# Shaping an antibody against a Ramlibacter protein

The surface this antibody covered was a mixed one: a stretch of helix, several strands, and loops carrying glycine and proline, with charged side chains scattered among them. It belonged to a carboxypeptidase regulatory-like domain-containing protein from Ramlibacter. Nothing here was measured; every structure and every outcome was a computed prediction.

The target sequence: MMKQYLILAVLCQAAALACAQSAPAARGDASAAKFVCGGVGQDEQEKFKHDAASHNALVTFATPGGAYVAGVDVKVSDSGGKLLTQGRCEGPLMLLDVPGSGRFRIDAAYGGQQQGKDVQLGGSTPARISFVWNAR

The starting antibody Fv: VH: EVQLVESGGGLVQPDGSLRLSCAVSGYDSDGTDILNWIRQTPGKGLEWVASVILYEYIIYNPSVKGRITISRDGSKNTFYLQMNSLRAEDTAVYYCAKGSSLFGGNYIDVWGQGTLVTVSS VL: DIQLTQSPSSLSASVGDRVTITCRASKSTSDDSDGGLNWYQQKPGRAPKLLIYAASKLQSGVPSRFSGSGSGTHFTLTISSLQPEDFATYYCQQSGDYTRTFGQGTKVEIK

In silico complex, binder last:
Amino acid sequence: MMKQYLILAVLCQAAALACAQSAPAARGDASAAKFVCGGVGQDEQEKFKHDAASHNALVTFATPGGAYVAGVDVKVSDSGGKLLTQGRCEGPLMLLDVPGSGRFRIDAAYGGQQQGKDVQLGGSTPARISFVWNAR
Amino acid sequence: EVQLVESGGGLVQPDGSLRLSCAVSGYDSDGTDILNWIRQTPGKGLEWVASVILYEYIIYNPSVKGRITISRDGSKNTFYLQMNSLRAEDTAVYYCAKGSSLFGGNYIDVWGQGTLVTVSS
Amino acid sequence: DIQLTQSPSSLSASVGDRVTITCRASKSTSDDSDGGLNWYQQKPGRAPKLLIYAASKLQSGVPSRFSGSGSGTHFTLTISSLQPEDFATYYCQQSGDYTRTFGQGTKVEIK
Repeated sequence: MMKQYLILAVLCQAAALACAQSAPAARGDASAAKFVCGGVGQDEQEKFKHDAASHNALVTFATPGGAYVAGVDVKVSDSGGKLLTQGRCEGPLMLLDVPGSGRFRIDAAYGGQQQGKDVQLGGSTPARISFVWNAR
Repeated sequence: EVQLVESGGGLVQPDGSLRLSCAVSGYDSDGTDILNWIRQTPGKGLEWVASVILYEYIIYNPSVKGRITISRDGSKNTFYLQMNSLRAEDTAVYYCAKGSSLFGGNYIDVWGQGTLVTVSS
Repeated sequence: DIQLTQSPSSLSASVGDRVTITCRASKSTSDDSDGGLNWYQQKPGRAPKLLIYAASKLQSGVPSRFSGSGSGTHFTLTISSLQPEDFATYYCQQSGDYTRTFGQGTKVEIK
């Protein structure tokens, strides 16, 4: 029974599952960060804004004029710099969950320009985070 | 429903200063992505002045940059328009207005009733 | 900066008339056909009210006699059967970049 748990943990790391990627987890937490992107269209934008209450953060990607952008490359890291999750966000809105609570770093790249923000996540209210780039 | 109420208008001398307020209320007030200041004169019609994007990014019409600044009460849904070095052409009704975002475009769907600023000697 | 010119500047019409107002942009307002062009109605002493957004989409609560069309640099607002409450000034507004520009307005008056 205990040996089968170890095999599953290794297979999760080898299978690149979002919740169990590479590092051993005290609570399964270091590799349990997840995000989902969307908000293409007004109805989906309203759904994401509503759903933010059940997530650790709502992240928004926009231009200085307030128009939404998509195709943002995202990395989320813990306070020690360990990469927890990454991917391309195909919509302007991102719902993010992190393991536990604490300080995290979100790096976002659009149009060859990278920005990073250190944020406190995992509290009782969702964080609202924005990244704004000049549209080129 | 979202409501916007402007205040602080009045008569001011040229080169004077005035601070306008916009109080935002309603069930959707925390979800307002874009707050705009727009002014209207009989001669120039409607003119965009400034916006706050996503509660933190501020953009100004170049024609007013350096004389007009926008700010926000951090814990309150109140936005301010600080106007300095006022000129006769700044005489207008000033509106605050809620915008919404789309890919490639924005629209303004809720307007306050406006506050009059008159710049005269 | 994108400049918007409305035509006509004013018109006189009767209740029941079909009214068409045009808005011409100095540059294309977006890369797609329904860009960021919006239409507003304003009555004297009142704030503007959104009618049409994204060139052709009707705002909630706006009567279906209002319609918008166009793309690129040419846009129209149509009122299919003018009602007494439609006598007002109409403005177009571009929203295809982070600056905003309004047309000079079209006043619709009782004939």

Numbering ran sequentially along each chain. Antibody residues are marked heavy or light, and unmarked residues are the target's. At each step, a script made substitutions in the template, meaning the best design so far.

## Heavy p.Gly31Asn, heavy p.Asn106Ser and light p.Asp31Phe

Together, these substitutions were predicted to strengthen binding greatly, and they entered the template. Both positions 31 had lacked steady contacts. Now heavy Asn31, in CDR-H1, lay against Lys49 and hydrogen-bonded to Arg128, while light Phe31, in CDR-L1, rested on Thr63. Heavy Ser106 kept its predecessor's bond to the Gly65 backbone. The wider footprint plausibly helped, though no single change could be credited.

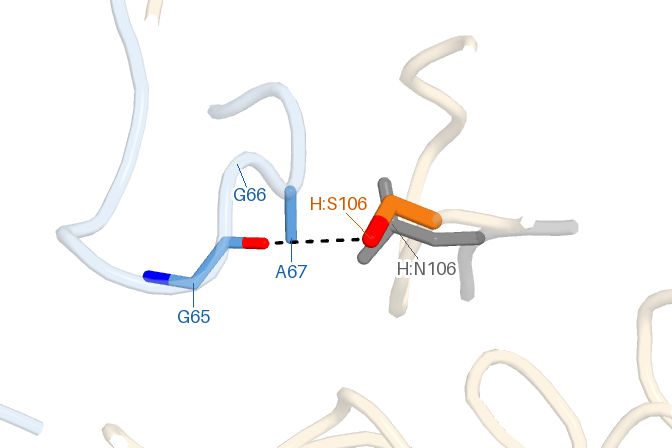
Heavy p.Asn106Ser beside Gly65, Gly66 and Ala67, with the old side chain gray, the new one orange and target residues blue. These views use one predicted model apiece and draw its polar contacts as dashes; the text counts only contacts that most of the models share.

## Heavy p.Asp33Tyr

This substitution was predicted to be deleterious and was dropped. Heavy Asp33 had formed a salt bridge with Lys49 and a hydrogen bond with Tyr68; tyrosine held neither. A neighboring residue picked up a bond to Lys49, but apparently could not replace the charge pairing.

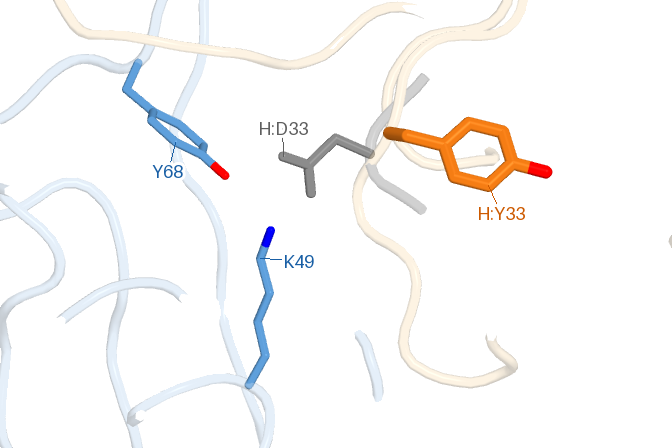
Heavy p.Asp33Tyr with Lys49 and Tyr68.

## Heavy p.Gly104Tyr

The result was inferior by the score, so the template stood. In CDR-H3, the glycine had grazed Ala67 and Tyr68, whereas the ring found no lasting partner. Perhaps the loop needed glycine's compactness or flexibility.

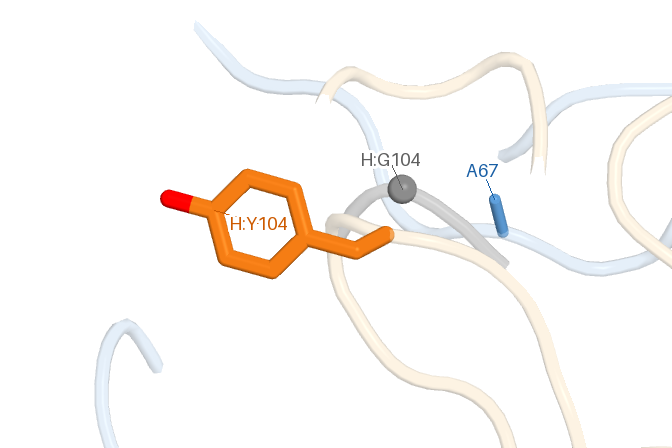
Heavy p.Gly104Tyr near Ala67.

## Heavy p.Ile53Leu

This CDR-H2 swap was predicted to be neutral and was not kept. Isoleucine had only brushed Thr63, Pro64 and Gly66. Leucine settled against Pro64, yet the closer fit brought no evident benefit.

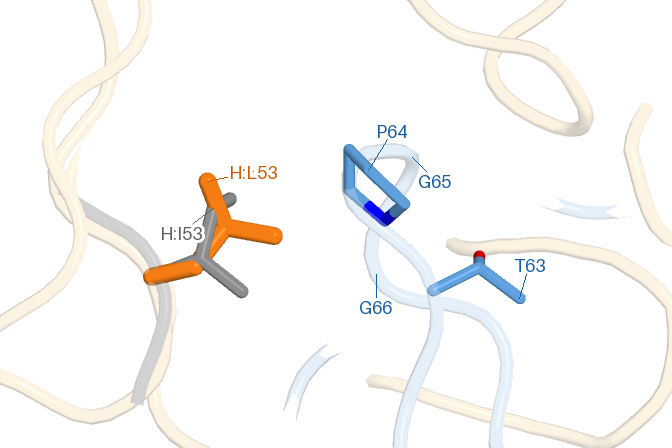
Heavy p.Ile53Leu beside Thr63, Pro64, Gly65 and Gly66.

## Heavy p.Phe103Val

Valine here was predicted to stabilize the complex and joined the template. Phenylalanine had spread across Val40, Tyr68, Val69, Ala70 and Pro92; valine retained only Pro92. Meanwhile, heavy Ile34 and heavy Ile53 closed onto Gly66, although heavy Glu56 lost its salt bridge to Lys117. The smaller side chain may have let neighboring loops sit more snugly.

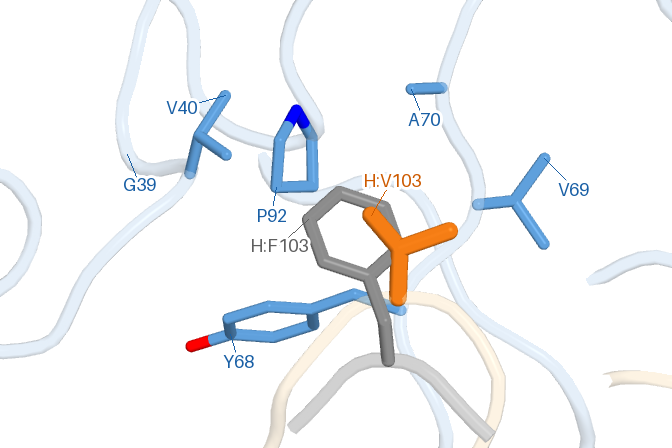
Heavy p.Phe103Val among Val40, Tyr68, Val69, Ala70 and Pro92.

## Heavy p.Ser29Ile

This step was predicted to weaken binding and was discarded. Neither residue touched the target steadily, so the effect was probably indirect. Heavy Asn31 slipped off Lys49, and light Tyr53 lost its hydrogen bond to Gln42.

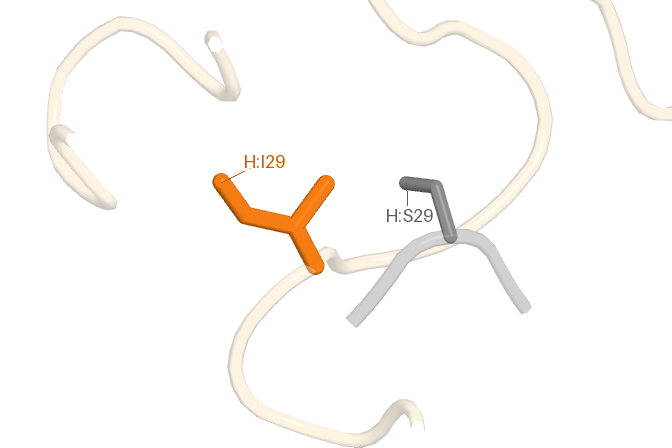
Heavy p.Ser29Ile, with the old binder laid onto the new pose and no target residue close enough to draw.

## Heavy p.Gly104Ser

Serine was predicted to destabilize the complex, and glycine stayed. In the current template, heavy Gly104 made a backbone-to-backbone hydrogen bond with Tyr68, which vanished with serine. That even a small side chain was costly suggested a backbone shape that glycine adopts most easily.

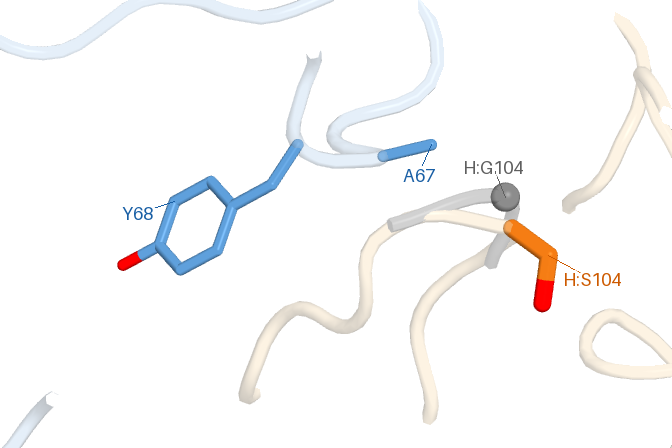
Heavy p.Gly104Ser beside Ala67 and Tyr68.

## Heavy p.Tyr27Pro

By the score, proline was about level with the template, which remained unchanged. The tyrosine had leaned on His50 and hydrogen-bonded to it, while proline made no steady contact. That CDR-H1 interaction therefore seemed dispensable.

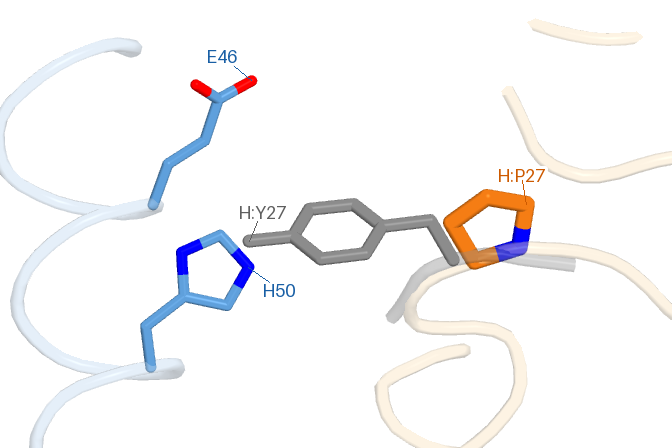
Heavy p.Tyr27Pro near Glu46 and His50.

## Heavy p.Ser101Arg

Arginine was predicted to weaken binding severely and was rejected. Heavy Ser101, in CDR-H3, had hydrogen-bonded to the Gly66 backbone, nestled against Tyr68 and bonded to Gln45 through its own backbone. Arginine kept the first two interactions but lost Gln45, and contacts with Gln42 fell away elsewhere. The long side chain probably crowded the site.

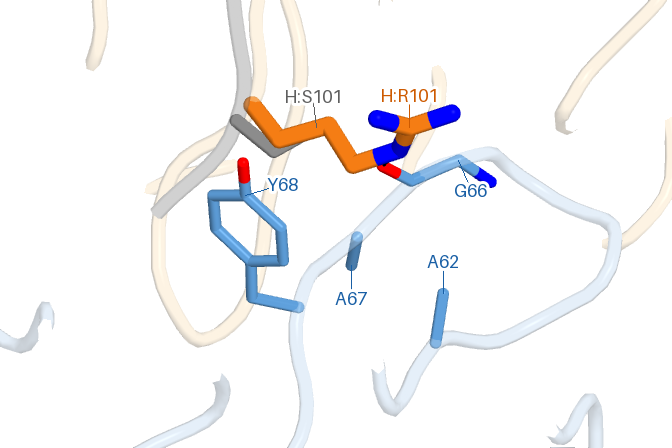
Heavy p.Ser101Arg among Ala62, Gly66, Ala67 and Tyr68.

## Heavy p.Asp30Ser, heavy p.Gly104Arg and light p.Tyr98Val

This trio was inferior by the score and was set aside. Heavy position 30 gave up a glancing contact with Arg128, and light Val98, in CDR-L3, only skimmed the Pro64 that tyrosine had rested on. Heavy Arg104 preserved the backbone bond to Tyr68, so replacing glycine did not always break it. The blame could not be apportioned.

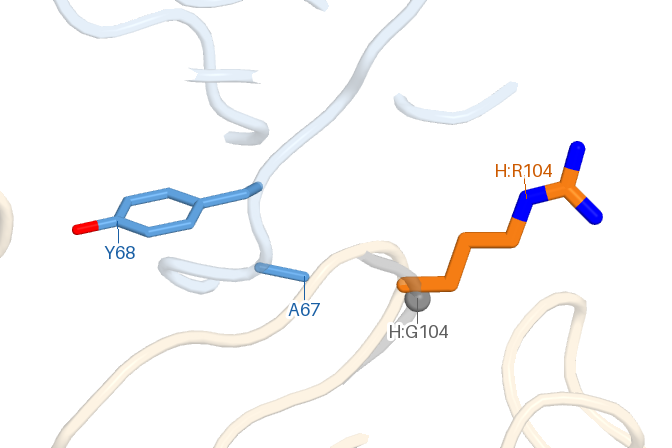
Heavy p.Gly104Arg beside Ala67 and Tyr68.

## Heavy p.Gly105Val

This substitution was predicted to be beneficial and was carried forward. Like the glycine before it, valine made only faint contact with Ala67 and Tyr68, which explained little. Elsewhere, heavy Glu56 regained Lys117 and heavy Ile59 met Pro64, while some Gln42 contacts disappeared. The branched residue may have steadied CDR-H3.

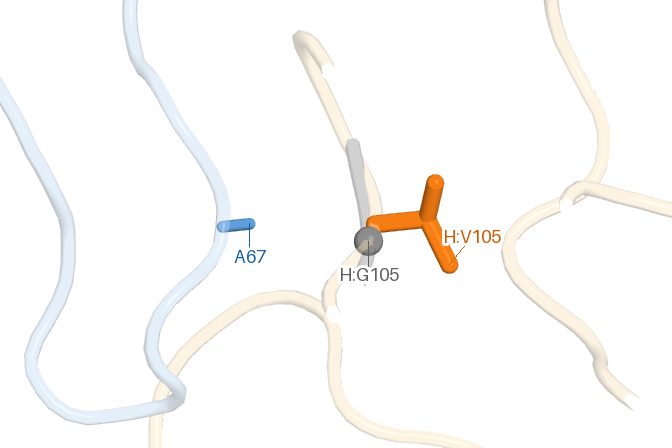
Heavy p.Gly105Val near Ala67.

## Heavy p.Ser101Trp

Tryptophan was predicted to be strongly deleterious, and serine remained. The indole pressed against Ala62, Gly66, Ala67 and Tyr68 and hydrogen-bonded to Tyr68, but the serine's bonds to Gln45 and Gly66 were gone. So was the backbone pairing of light Asp97 with Gly65. Again, bulk appeared to disturb a closely fitted site.

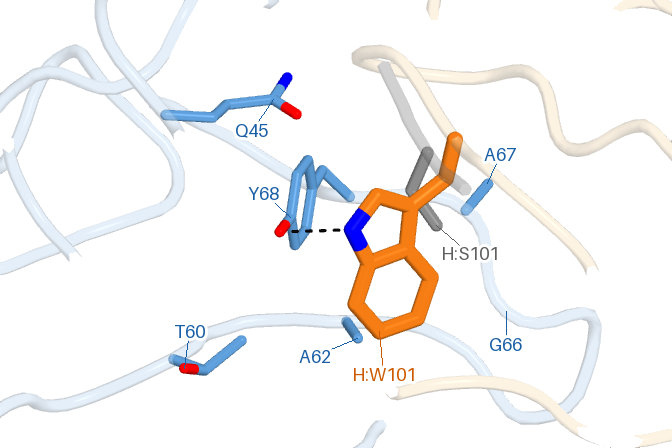
Heavy p.Ser101Trp among Gln45, Ala62, Gly66, Ala67 and Tyr68.

## Heavy p.Ile53Leu, heavy p.Leu102Tyr and light p.Phe31Tyr

The combination was far inferior by the score and was abandoned. Heavy Leu53 added Pro64 to its Gly66 contact, and heavy Tyr102 kept the leucine's backbone bond to Tyr68. Light Tyr31 held Thr63, Val69 and Ala135 but lost Ala67, and light Asp97 let go of Gly65. Heavy p.Ile53Leu had been neutral in an earlier template, so suspicion fell on the tyrosines, though these modest shifts hardly explained the drop.

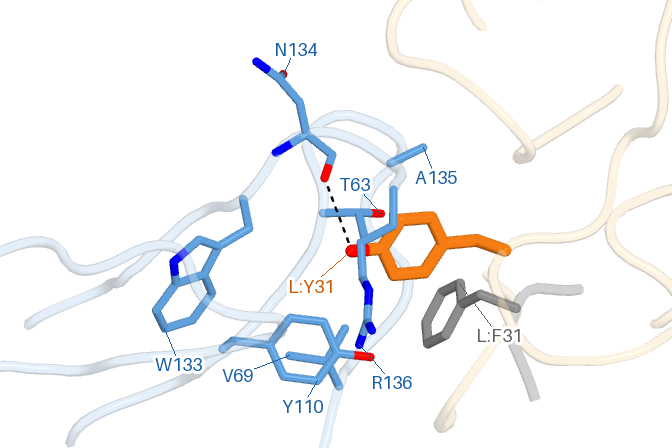
Light p.Phe31Tyr near Thr63, Val69, Tyr110 and Ala135.

## Heavy p.Ile53Val, light p.Ser28Leu and light p.Ser95Asn

These changes were predicted to leave binding about the same and were not adopted. Heavy Val53 loosened its hold on Gly66, and light Leu28 lost the serine's backbone bond to Arg136. Light Asn95, however, turned a marginal contact into a hydrogen bond with the Gly65 backbone. Gains and losses may have cancelled.

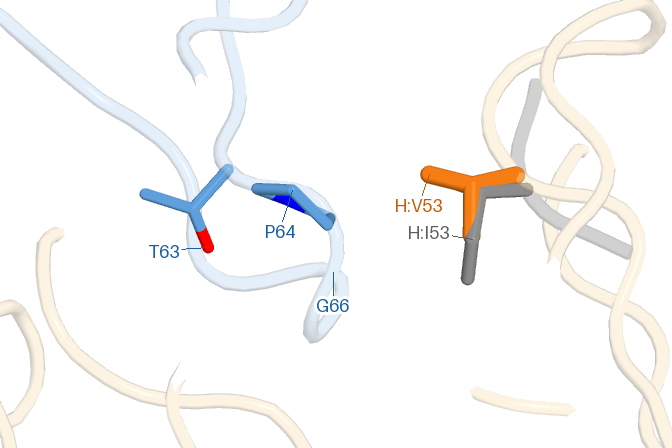
Heavy p.Ile53Val beside Thr63, Pro64 and Gly66.

## Heavy p.Ser101Asn

Asparagine was predicted to destabilize the complex and was not retained. It preserved the serine's bonds to Gln45 and Gly66 and added packing on Gly66 and Ala67. Yet light Phe31 left Ala67 and Val69, and light Asp97 lost Gly65. The penalty was milder than with arginine or tryptophan, consistent with a size limit.

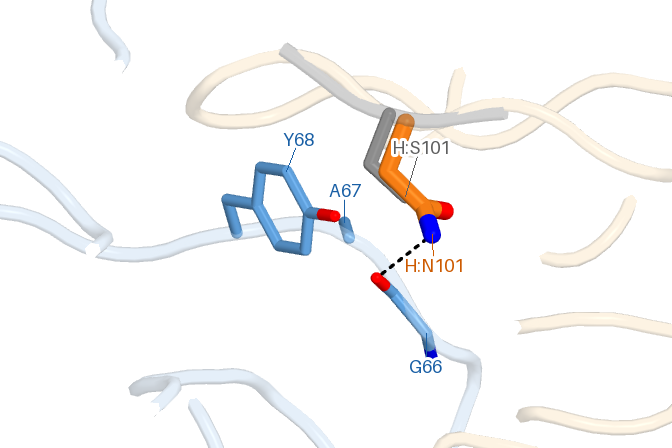
Heavy p.Ser101Asn beside Gly66, Ala67 and Tyr68.

## Heavy p.Leu54Ile, light p.Gly96Arg and light p.Arg100Leu

Weaker binding was predicted for this set, so the template held. Heavy Ile54 sat on Thr60 and Ser130 as leucine had. Light Arg96 traded the glycine's backbone bond to Thr63 for contacts with Ala135 and Arg136. Light Leu100 could not reproduce the arginine's hydrogen bonds to the Pro64 and Gly65 backbone. These lost bonds offered a plausible, though unisolated, cause.

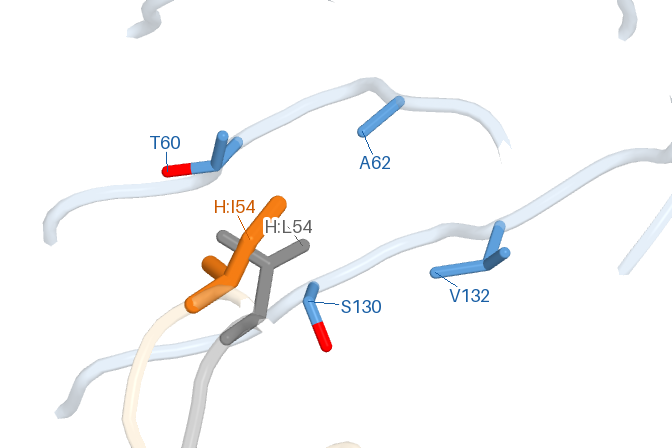
Heavy p.Leu54Ile near Thr60, Ala62, Ser130 and Val132.

## Heavy p.Leu54Arg

This substitution was predicted to destabilize the complex sharply and was left out. Leucine had covered Thr60 and Ser130. Arginine hydrogen-bonded to Thr60 but brought its positive charge close to Lys49 and Arg128, making repulsion a likely cause. Heavy Glu56 also lost its bond to Ser130.

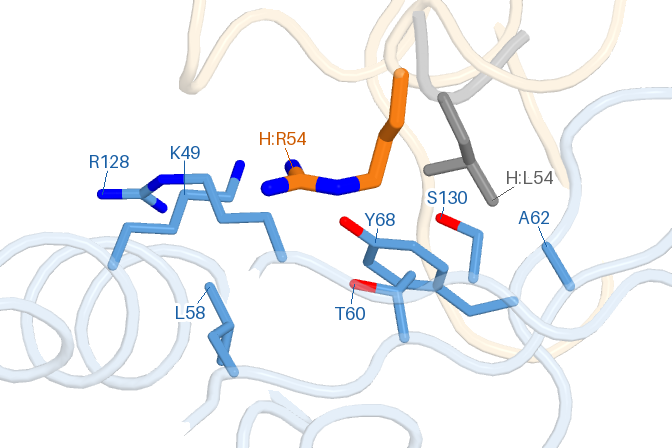
Heavy p.Leu54Arg near Lys49, Thr60, Arg128 and Ser130.

## The resulting design

The best design carried heavy p.Gly31Asn, p.Phe103Val, p.Gly105Val and p.Asn106Ser, plus light p.Asp31Phe. It was far superior to the start by the score, and its interface was predicted with confidence.

Its sequence: VH: EVQLVESGGGLVQPDGSLRLSCAVSGYDSDNTDILNWIRQTPGKGLEWVASVILYEYIIYNPSVKGRITISRDGSKNTFYLQMNSLRAEDTAVYYCAKGSSLVGVSYIDVWGQGTLVTVSS VL: DIQLTQSPSSLSASVGDRVTITCRASKSTSFDSDGGLNWYQQKPGRAPKLLIYAASKLQSGVPSRFSGSGSGTHFTLTISSLQPEDFATYYCQQSGDYTRTFGQGTKVEIK

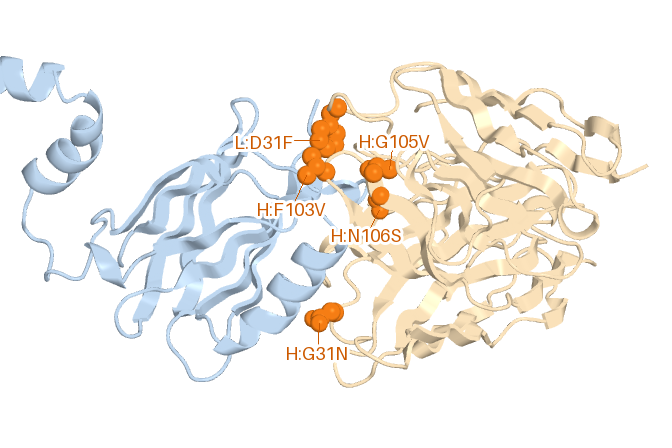
The whole final complex, with the target pale blue, the binder pale orange and side chains that differ from the start as orange spheres.

## What this target asked of a binder

The predictions favored close contact with the stretch from Thr63 to Tyr68, largely through backbone hydrogen bonds. Heavy Ser101, Leu102 and Gly104 held one part, and light Gly96, Asp97 and Arg100 held another. Heavy position 101 did best with serine and heavy 104 with glycine, while valine suited heavy 103 and 105.

Around the basic residues, the models favored acidic or neutral polar partners: heavy Asp33 at Lys49, heavy Glu56 at Lys117, heavy Asn31 at Arg128 and light Asp97 at Arg136. Nonpolar cover came from heavy Leu54 over Thr60, light Tyr98 on Pro64 and light Phe31 across Thr63, Ala67, Val69 and Ala135, though not all of these were tested alone.

The predictions argued against enlarging heavy 101 or 104, replacing the acid at heavy 33, or placing a positive charge at heavy 54. On this surface, extra contact often counted for less than preserving the fit of the neighboring loops.